The target is a DUF3127 domain-containing protein from Bacteroidota, and the binder is an antibody Fv.

Target sequence: MALEIEGILQQVLPEVNGTSKTGNPWVKQDFVIETTEDQYPKKVNFSLWGDKVADFKQYTTGDKIKVSFNLESREYNGRWYTEARAWKVELVDNNGFVGGAGNQSSDIPSIPASPLLPSDNGTDDLPF

Starting Fv: VH: QVQLVQSGAEVKKPGSSVKVSCKASGGSITSKIFHWVRQAPGQGLEYLGYIWLYIDSTNYNEKFKGRVTITADKSTSTAYMELSSLRSEDTAVYYCARDGDDDYNDRLAYWGQGTMVTVSS VL: DVVMTQSPLSLPVTLGQPASISCRSSQSLVDDYGKQLLYWFQQRPGQSPRRLIYKASNRSSGVPDRFSGSGSGTDFTLKISRVEAEDVGVYYCMQSLQQPYTFGQGTKLEIK

Backbone model:
């Protein structure tokens, strides 16, 4: 079963890039949604990697989007770190019409994105 | 469907340069990684390097450092490989290849038809 | 550079029989997520290489299910469950753990 969630795009964090120690290039961009279908809305951070970052430029804060993602974890110094890695993003049609919500970005406080490994800005052998 | 179409065969003299093109169609190239690989007659495959068009990042196999230059033109969806100071041992078929659309490490999924470069006096 | 060693280098096979090609790397090809960064390519006579398998065991789109990849660490295998006439060609393994990417020497598969 695919993992999917819907929400309102709240924050788009800065794009970062680099080259791993083994010579492989990477780019990453995180974003945050607020869930829409729950009694208690949650903020959820996702990571986009590679060419998905370029595809994401079509979306703006305030859009209602559906995010398809994978959960992947890696071990560092005896601790497991889990990442919600988005592989597909789509606009959600609110009333059966074409187009997004059309609203401007809201003034929602940013949630700081933390790197999974604070000592490694372009971790070696990361997928991508 | 993704297609990579390369420029035609070339005959070159030693000491000259060659520039091979690789035009992509059937998909976006703006964030893709393009690789160059060569194959001397009757021999195996040898990796030259890559360009990542999204940030124009390049990496070259040290064996060819100083002689190989990889570039791209996003407006024409075309990657280029230039090899200078040609020698007879550079006679080979030169291939371009593009990464696939998977989230990570979907390397060399699509290949061009190859460009024969012959270096002779 | 990571050295990739294939065996056998020549593989005559009877039509309809299984075939197995080995690839060994000079160092582990496991990344931080436990993925095996090993690839298999097929080059039919007179054609460009075609990717069969990526990340050790994932079949590329359009590749018949008679092709399968397995292995871990430094030892990898490409299997063809029932060889067909169209399978004639040279097979290469490649690693993408580390630049420069490196290929095995190739295994020439022939119908005997």
């Amino acid at each position: 079963m695919a993992l999917e969630i819907e929400g309102i795009l709240q924050q788009v964090l800065p794009e970062v890039n680099g080259t791993s120690k083994t010579g492989n290039p990477w780019v990453k961009q995180d974003f945050v949604i607020e869930t829409t279908e729950d009694q208690y809305p949650k903020k959820v951070n996702f990571s986009l990697w590679g060419d998905k970052v370029a595809d994401f430029k079509q979306y703006t804060t305030g859009d209602k989007i559906k995010v398809s993602f994978n959960l992947e974890s890696r071990e560092y110094n005896g601790r497991w770190y889990t990442e919600a890695r988005a592989w597909k993003v789509e606009l959600v049609d609110n009333n059966g019409f074409v187009g997004g919500a059309g609203n401007q970005s809201s003034d929602i406080p940013s949630i700081p994105a933390s790197p999974l490994l604070p000592s490694d800005n372009g971790t070696d052998d990361l997928p991508f | 469907q993704v297609q990579l179409v390369q420029s035609g065969a070339e005959v070159k003299k030693p000491g000259s340069s060659v520039k091979v093109s690789c035009k992509a169609s059937g998909g976006s190239i703006t964030s893709k990684i393009f690789h160059w690989v060569r194959q001397a007659p009757g021999q195996g495959l040898e990796y030259l390097g890559y360009i990542w068009l999204y940030i124009d990042s390049t990496n070259y196999n040290e064996k060819f450092k100083g002689r190989v230059t990889i570039t791209a033109d996003k407006s024409t969806s075309t990657a280029y490989m230039e090899l200078s100071s040609l020698r007879s041992e550079d006679t080979a078929v030169y291939y371009c290849a593009r990464d696939g659309d998977d989230d990570y490490n979907d390397r060399l999924a699509y290949w061009g038809q190859g460009t024969m470069v012959t270096v002779s006096s | 550079d990571v050295v990739m060693t294939q065996s056998p280098l020549s593989l005559p096979v009877t039509l309809g029989q299984p075939a197995s090609i080995s690839c060994r790397s000079s160092q582990s090809l496991v990344d931080d997520y436990g993925k095996q960064l090993l690839y298999w390519f097929q080059q039919r006579p007179g054609q460009s290489p075609r990717r069969l398998i990526y990340k050790a065991s994932n079949r590329s789109s359009g590749v018949p299910d008679r092709f399968s990849g397995s292995g871990s660490g430094t030892d990898f295998t490409l299997k063809i469950s029932r060889v067909e006439a169209e399978d004639v060609g040279v097979y290469y393994c490649m690693q993408s753990l580390q630049q420069p990417y490196t290929f095995g020497q190739g295994t020439k598969l022939e119908i005997k």

Residues are numbered sequentially along each chain, not by an antibody scheme. The site on the target includes a loop and strand from T22 to V27, a short helix carrying D51, K52 and K57, the strand around R74, and the tail ending in P127 and F128. None of these antibodies has been made or assayed, so all structures and binding effects are predictions. Each step makes two substitutions in the parent, the best design so far.

## Step 1: Heavy 59, light 35

The substitutions are heavy-chain N59->R + light-chain K35->Y. N59 grazes target G23, and K35 has no lasting contact. Once this variant is considered, binding is expected to fall sharply relative to the parent, which is kept. No reliable pose emerges, and the sparse original contacts do not explain the loss.

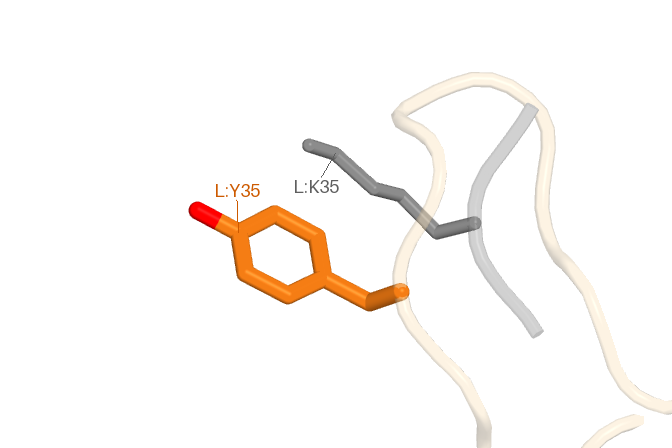
Light-chain K35->Y, with the old side chain gray and the new one orange; target residues, blue in close-ups, are too distant to appear here. Each close-up shows one of several predicted models, with close polar atoms joined by dashes; the text goes by what most predictions agree on, which may be fewer bonds.

## Step 2: Heavy 50 and 54

Next comes heavy-chain Y50->W + Y54->Q. Y50 hydrogen-bonds to the target's G23 backbone and rests on P25. Y54 hydrogen-bonds to target E15 and lies against V27, V53, A54 and K57. With these substitutions, predicted binding comes out about equal to that of the parent, which stays.

W50 keeps only the P25 contact, while Q54 bonds to the backbone of target G50. CDR-H3 loses some contacts, but heavy-chain I55 reaches target V27 and light-chain Y33 reaches target E72, perhaps balancing the losses.

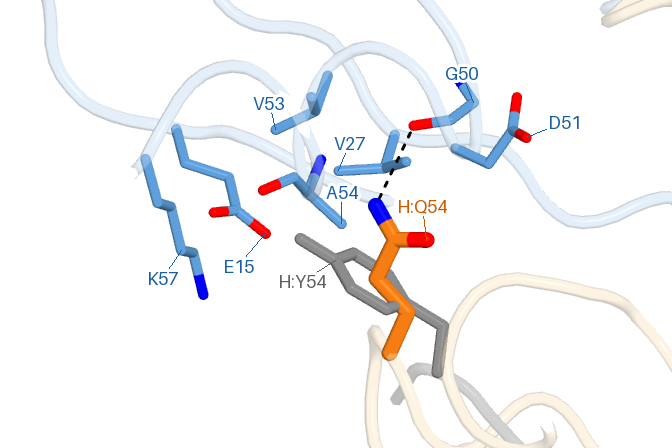
Heavy-chain Y54->Q with target E15, V27, G50 and K57.

## Step 3: Heavy 104, light 32

Heavy-chain Y104->R + light-chain D32->Y replaces a ring lying on target P127 and F128 and an acid near the like-charged target D125. With both applied, binding is predicted to be reduced, so neither is kept. The new pose is uncertain, but losing aromatic packing may outweigh any relief from repulsion.

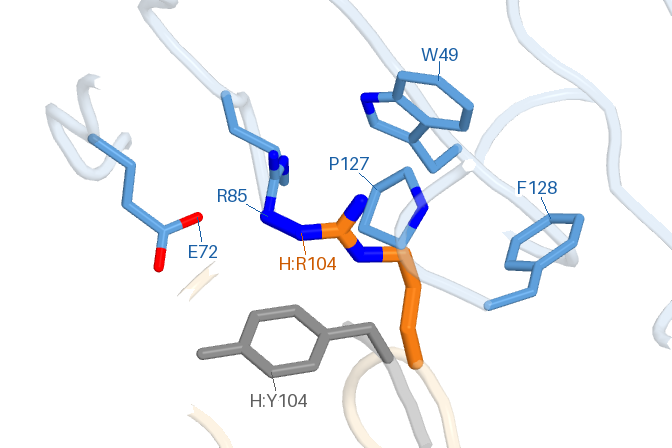
Heavy-chain Y104->R with target W49, R85, P127 and F128.

## Step 4: Heavy 55, light 101

This step makes heavy-chain I55->M + light-chain Y101->P. I55 touches target N17, while Y101 leans on and hydrogen-bonds to target N24. In this variant, the modelled bond with the target is far weaker than in the parent, which stays. Its contacts cannot be assigned. Proline lacks tyrosine's hydroxyl and could distort CDR-L3, though the methionine may contribute too.

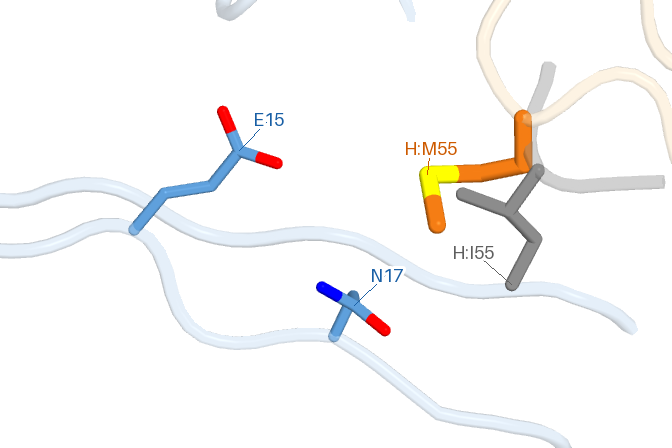
Heavy-chain I55->M with target E15 and N17.

## Step 5: Heavy 103, light 101

In heavy-chain D103->F + light-chain Y101->N, the outgoing residues form a salt bridge with target K52 and a hydrogen bond with target N24, respectively. The variant is predicted to lose affinity and is dropped. It has no dependable pose, but phenylalanine cannot form a salt bridge, and asparagine may fall short of N24.

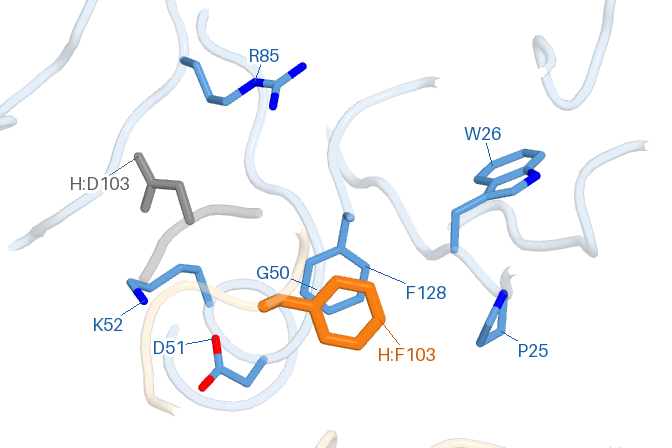
Heavy-chain D103->F, overlaid on the parent's pose, with target D51, K52 and R85.

## Step 6: Heavy 52, light 101

The pair is heavy-chain W52->T + light-chain Y101->L. W52 covers target P25, W26 and V27, and Y101 holds neighbouring N24. The change hurts predicted binding, and the parent stands. The binding mode is unresolved, though removing two aromatic rings from one target strand plausibly costs packing.

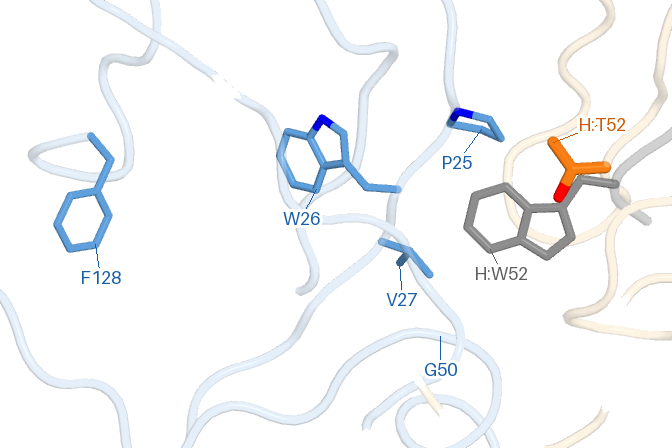
Heavy-chain W52->T with target P25, W26 and V27.

## Step 7: Heavy 31 and 33

Heavy-chain S31->F + I33->Y enlarges CDR-H1 residues that touch target D51 and P25, respectively. Once these rings are introduced, binding is expected to decrease greatly, so they are discarded. The model cannot place this variant with confidence. One or both rings may be too bulky for the available space.

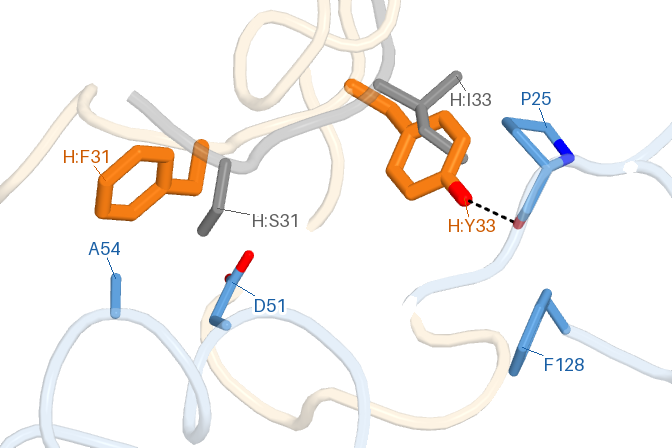
Heavy-chain S31->F + I33->Y with target P25, D51, A54 and F128.

## Step 8: Heavy 31 and 101

In heavy-chain S31->G + D101->L, both original residues sit by target D51. D101 shares its charge, but also makes a backbone hydrogen bond to target K52. With this pair, computed binding comes out weaker than for the parent, which is retained. No clear pose shows why. The aspartate may support the shape of CDR-H3 despite the apparent repulsion.

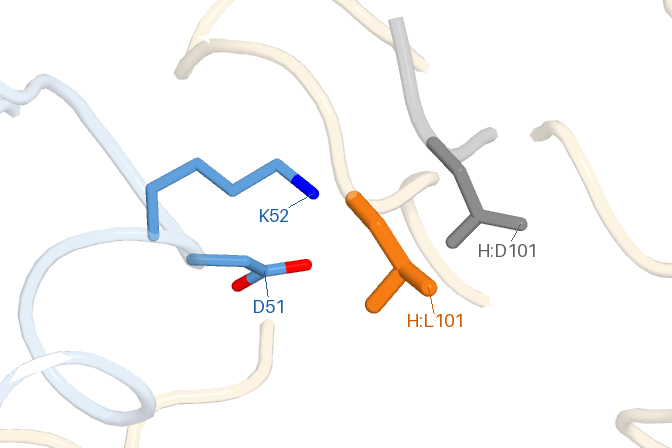
Heavy-chain D101->L with target D51 and K52.

## Step 9: Heavy 52, light 35

The substitutions are heavy-chain W52->Y + light-chain K35->Y. W52 lies across target P25, W26 and V27, while K35 has no stable partner. With both applied, binding is predicted to be enhanced, and this variant becomes the parent.

Y52 keeps P25 and V27, and Y35 packs against and hydrogen-bonds to target E72. Heavy-chain I55 gains target V27, and light-chain D32 no longer sits near target D125. The likely benefit is a new anchor with the strand packing largely preserved. K35->Y also appears in step 1, so its effect cannot be read from either pair alone.

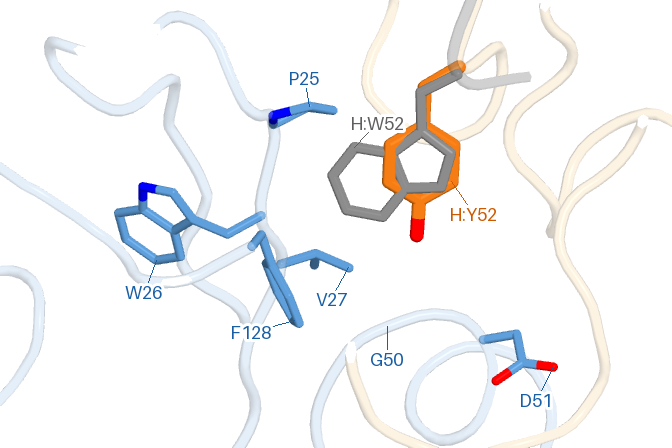
Heavy-chain W52->Y with target P25, W26 and V27.

## Step 10: Heavy 59, light 33

Next is heavy-chain N59->R + light-chain Y33->W. N59 only brushes target G23, and Y33 rests on target R74 and P127. In this variant, the modelled bond with the target is stronger than in the parent, and both substitutions carry forward.

R59 settles against G23, while W33 spans target E72, S73, R74, E83 and P127. Light-chain D32 gains a salt bridge to target R74, although heavy-chain Y50 loses its bond to G23. The larger indole probably helps by covering more strand surface. Both substitutions from step 1 now sit in the parent, suggesting that their effects depend on context.

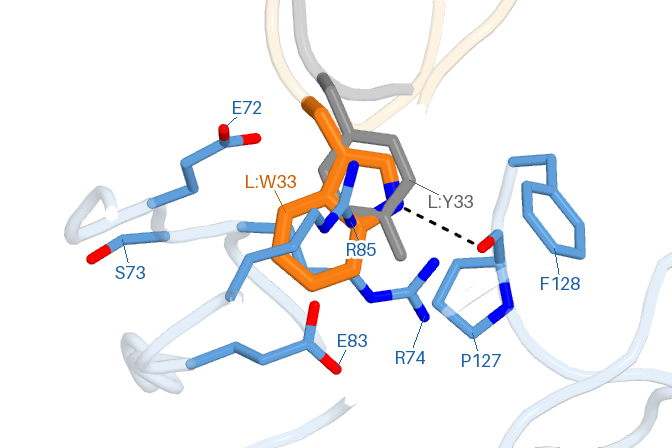
Light-chain Y33->W with target E72, S73, R74, E83 and P127.

## Step 11: Heavy 108 and 109

Heavy-chain L108->K + A109->G alters two CDR-H3 residues without persistent target contacts. Once this variant is considered, binding is expected to stay roughly level with the parent, which remains.

The pose shifts. Target F128 meets heavy-chain H35, Y47 and A97 and skims G109, while K108 stays unengaged. Light-chain Y101 loses its hydrogen bond to target N24, possibly cancelling the extra packing.

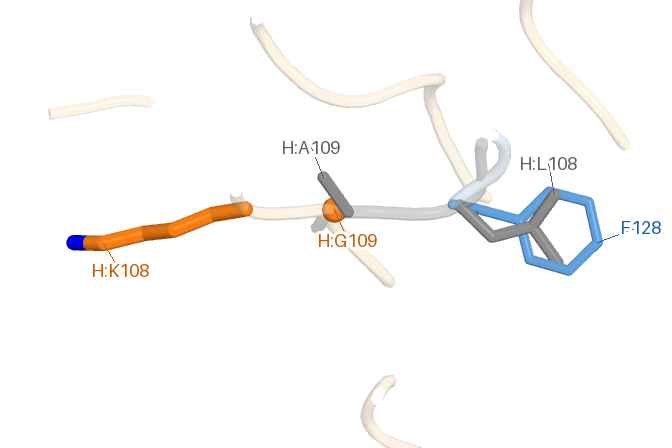
Heavy-chain L108->K + A109->G with target F128.

## Step 12: Heavy 33, light 33

The pair is heavy-chain I33->P + light-chain W33->Y. I33 touches target P25, and W33 covers the patch around target R74. With these substitutions, predicted binding comes out far weaker than for the parent, which stays. There is no trustworthy pose to inspect. Returning to tyrosine probably gives up coverage, and proline may disturb the CDR-H1 backbone.

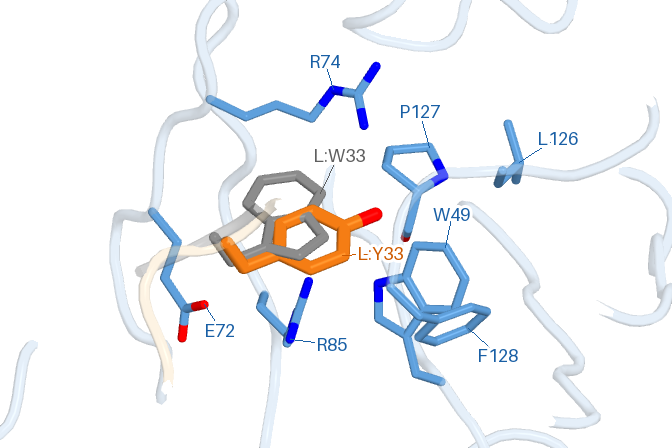
Light-chain W33->Y, overlaid on the parent's pose, with target E72, R74, R85 and P127.

## Step 13: Heavy 50 and 54

This step makes heavy-chain Y50->W + Y54->R. Y50 rests on target P25, while Y54 hydrogen-bonds to target E15 and K57 and touches V27 and A54. With both applied, binding is predicted to be greatly reduced, and the variant is set aside.

Its contacts are uncertain. Because step 2 tolerates W50 alongside Q54, suspicion falls on arginine, whose charge may be repelled by target K57. The parent has since changed, however, so the comparison is imperfect.

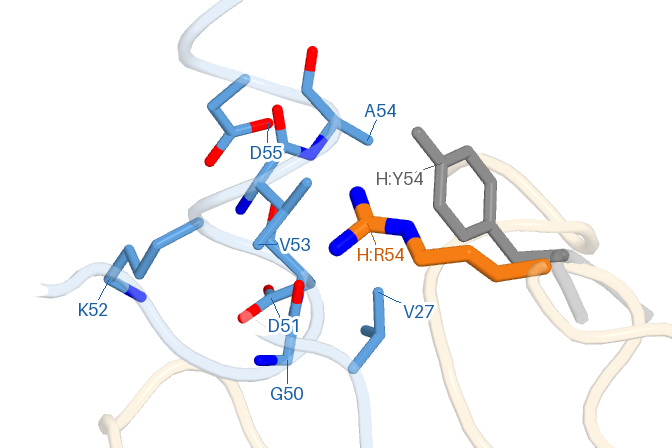
Heavy-chain Y54->R, overlaid on the parent's pose, with target V27, D51, V53 and A54.

## Step 14: Heavy 101, light 101

Heavy-chain D101->L + light-chain Y101->L replaces residues that hydrogen-bond to target K52 and N24, respectively. In this variant, the computed bond with the target is much weaker than in the parent, which is kept. No convincing pose is found. Each leucine also appears in an earlier losing pair, which suggests, without proving, that both original residues matter.

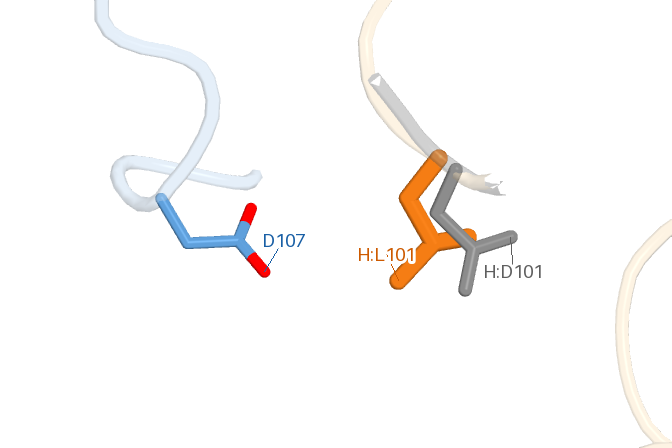
Heavy-chain D101->L with target D107.

## Step 15: Heavy 102, light 32

The substitutions are heavy-chain D102->N + light-chain D32->E. D102 lightly contacts target D51 and K52, and D32 forms a salt bridge with target R74. The variant is predicted to keep about the same affinity, so the parent stays.

N102 still grazes K52, and E32 touches R74 without the salt bridge. Light-chain W33 gains target R85, while heavy-chain I33 loses target P25. The salt bridge therefore seems dispensable.

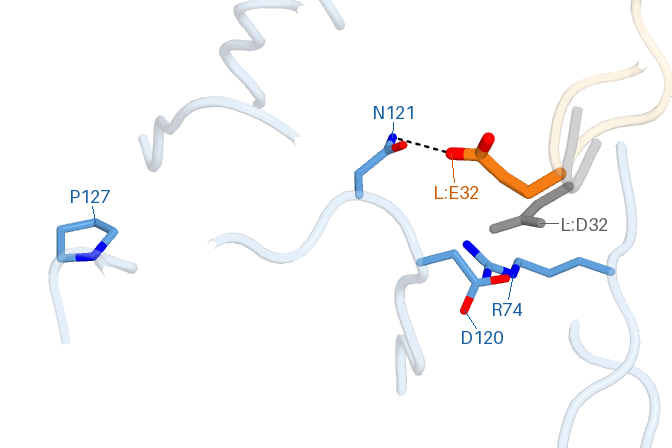
Light-chain D32->E with target R74, D120, N121 and P127.

## Step 16: Heavy 105, light 98

Next comes heavy-chain N105->L + light-chain Q98->V. N105 has no regular target contact, and Q98 lies against target T22. The change helps predicted binding, and the variant becomes the parent.

V98 keeps the T22 contact and L105 remains unengaged, so the benefit may be indirect. Heavy-chain D102 gains a backbone hydrogen bond to target K52, and heavy-chain Y104 now lies against target W49 and hydrogen-bonds to R85. Light-chain D32 lets go of target R74. CDR-H3 may be better seated, though neither substitution can be credited alone.

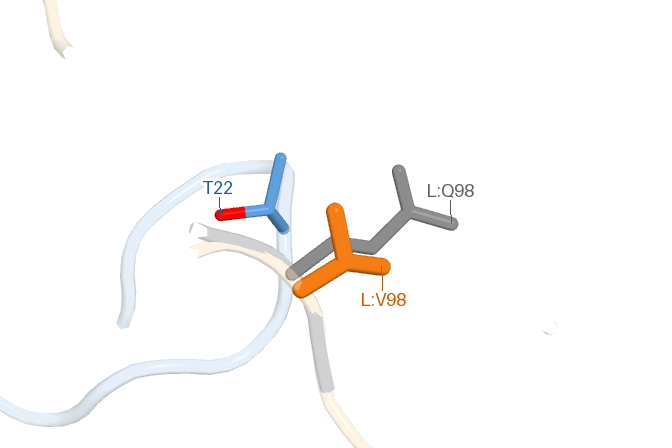
Light-chain Q98->V with target T22.

## Step 17: Heavy 104, light 97

The pair is heavy-chain Y104->S + light-chain L97->T. Y104 engages target W49 and R85, and the L97 backbone bonds to target T22 and N24. Once both are introduced, binding is expected to stay about level with the parent, which is retained.

T97 preserves the backbone bonds, which need no particular side chain. S104 makes no lasting contact, but light-chain D32 regains its salt bridge to target R74, perhaps compensating.

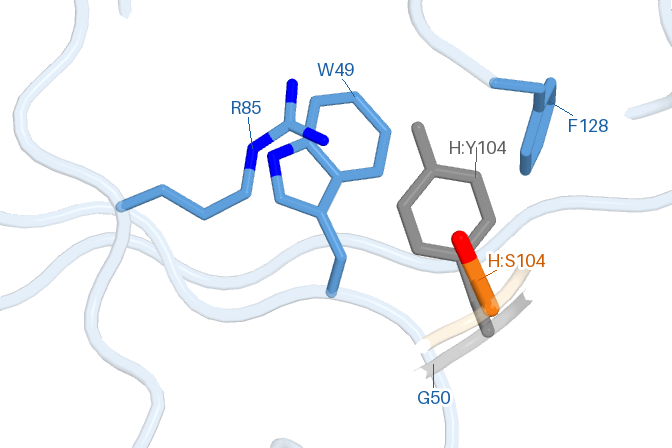
Heavy-chain Y104->S with target W49, G50, R85 and F128.

## What this target wants

The best design comes from step 16 and is predicted to bind far better than the start. It carries heavy-chain W52->Y + N59->R + N105->L and light-chain Y33->W + K35->Y + Q98->V, and its interface is modelled with confidence.

Final Fv: VH: QVQLVQSGAEVKKPGSSVKVSCKASGGSITSKIFHWVRQAPGQGLEYLGYIYLYIDSTRYNEKFKGRVTITADKSTSTAYMELSSLRSEDTAVYYCARDGDDDYLDRLAYWGQGTMVTVSS VL: DVVMTQSPLSLPVTLGQPASISCRSSQSLVDDWGYQLLYWFQQRPGQSPRRLIYKASNRSSGVPDRFSGSGSGTDFTLKISRVEAEDVGVYYCMQSLVQPYTFGQGTKLEIK

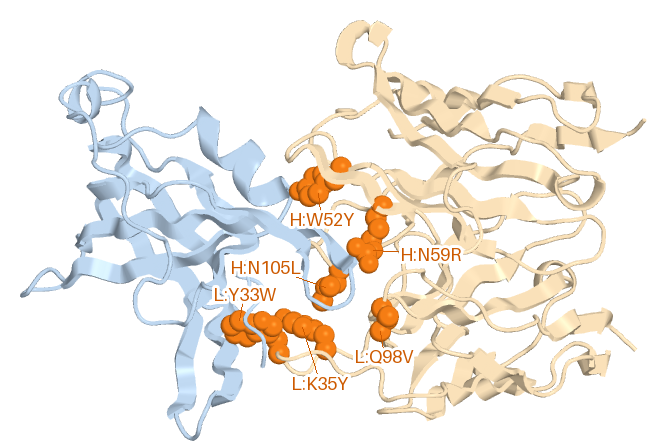
The final complex, with the target pale blue, the binder pale orange and side chains that differ from the start as orange spheres.

The predictions favor aromatic side chains on two target surfaces. Heavy-chain Y50 and Y52, assisted by I55, cover target P25 and V27. Light-chain W33 spreads over the strands around target R74, while Y35 offers a hydroxyl to target E72. Along target T22 to N24, the favored arrangement combines CDR-L3 backbone bonds, light-chain V98 and Y101, and heavy-chain R59. At the helix, it keeps heavy-chain K32 paired with target D51 and the backbone of the acidic CDR-H3 bonded to target K52.

Some well-connected positions appear flexible, since variants with heavy-chain Q54 or S104 hold level. The predictions disfavor every pair that replaces light-chain Y101 or heavy-chain D101, along with those placing tyrosine or proline at heavy-chain 33, threonine at 52, phenylalanine at 103, or arginine at 54 or 104. Because all substitutions come in pairs, these preferences are best treated as dependent on their context.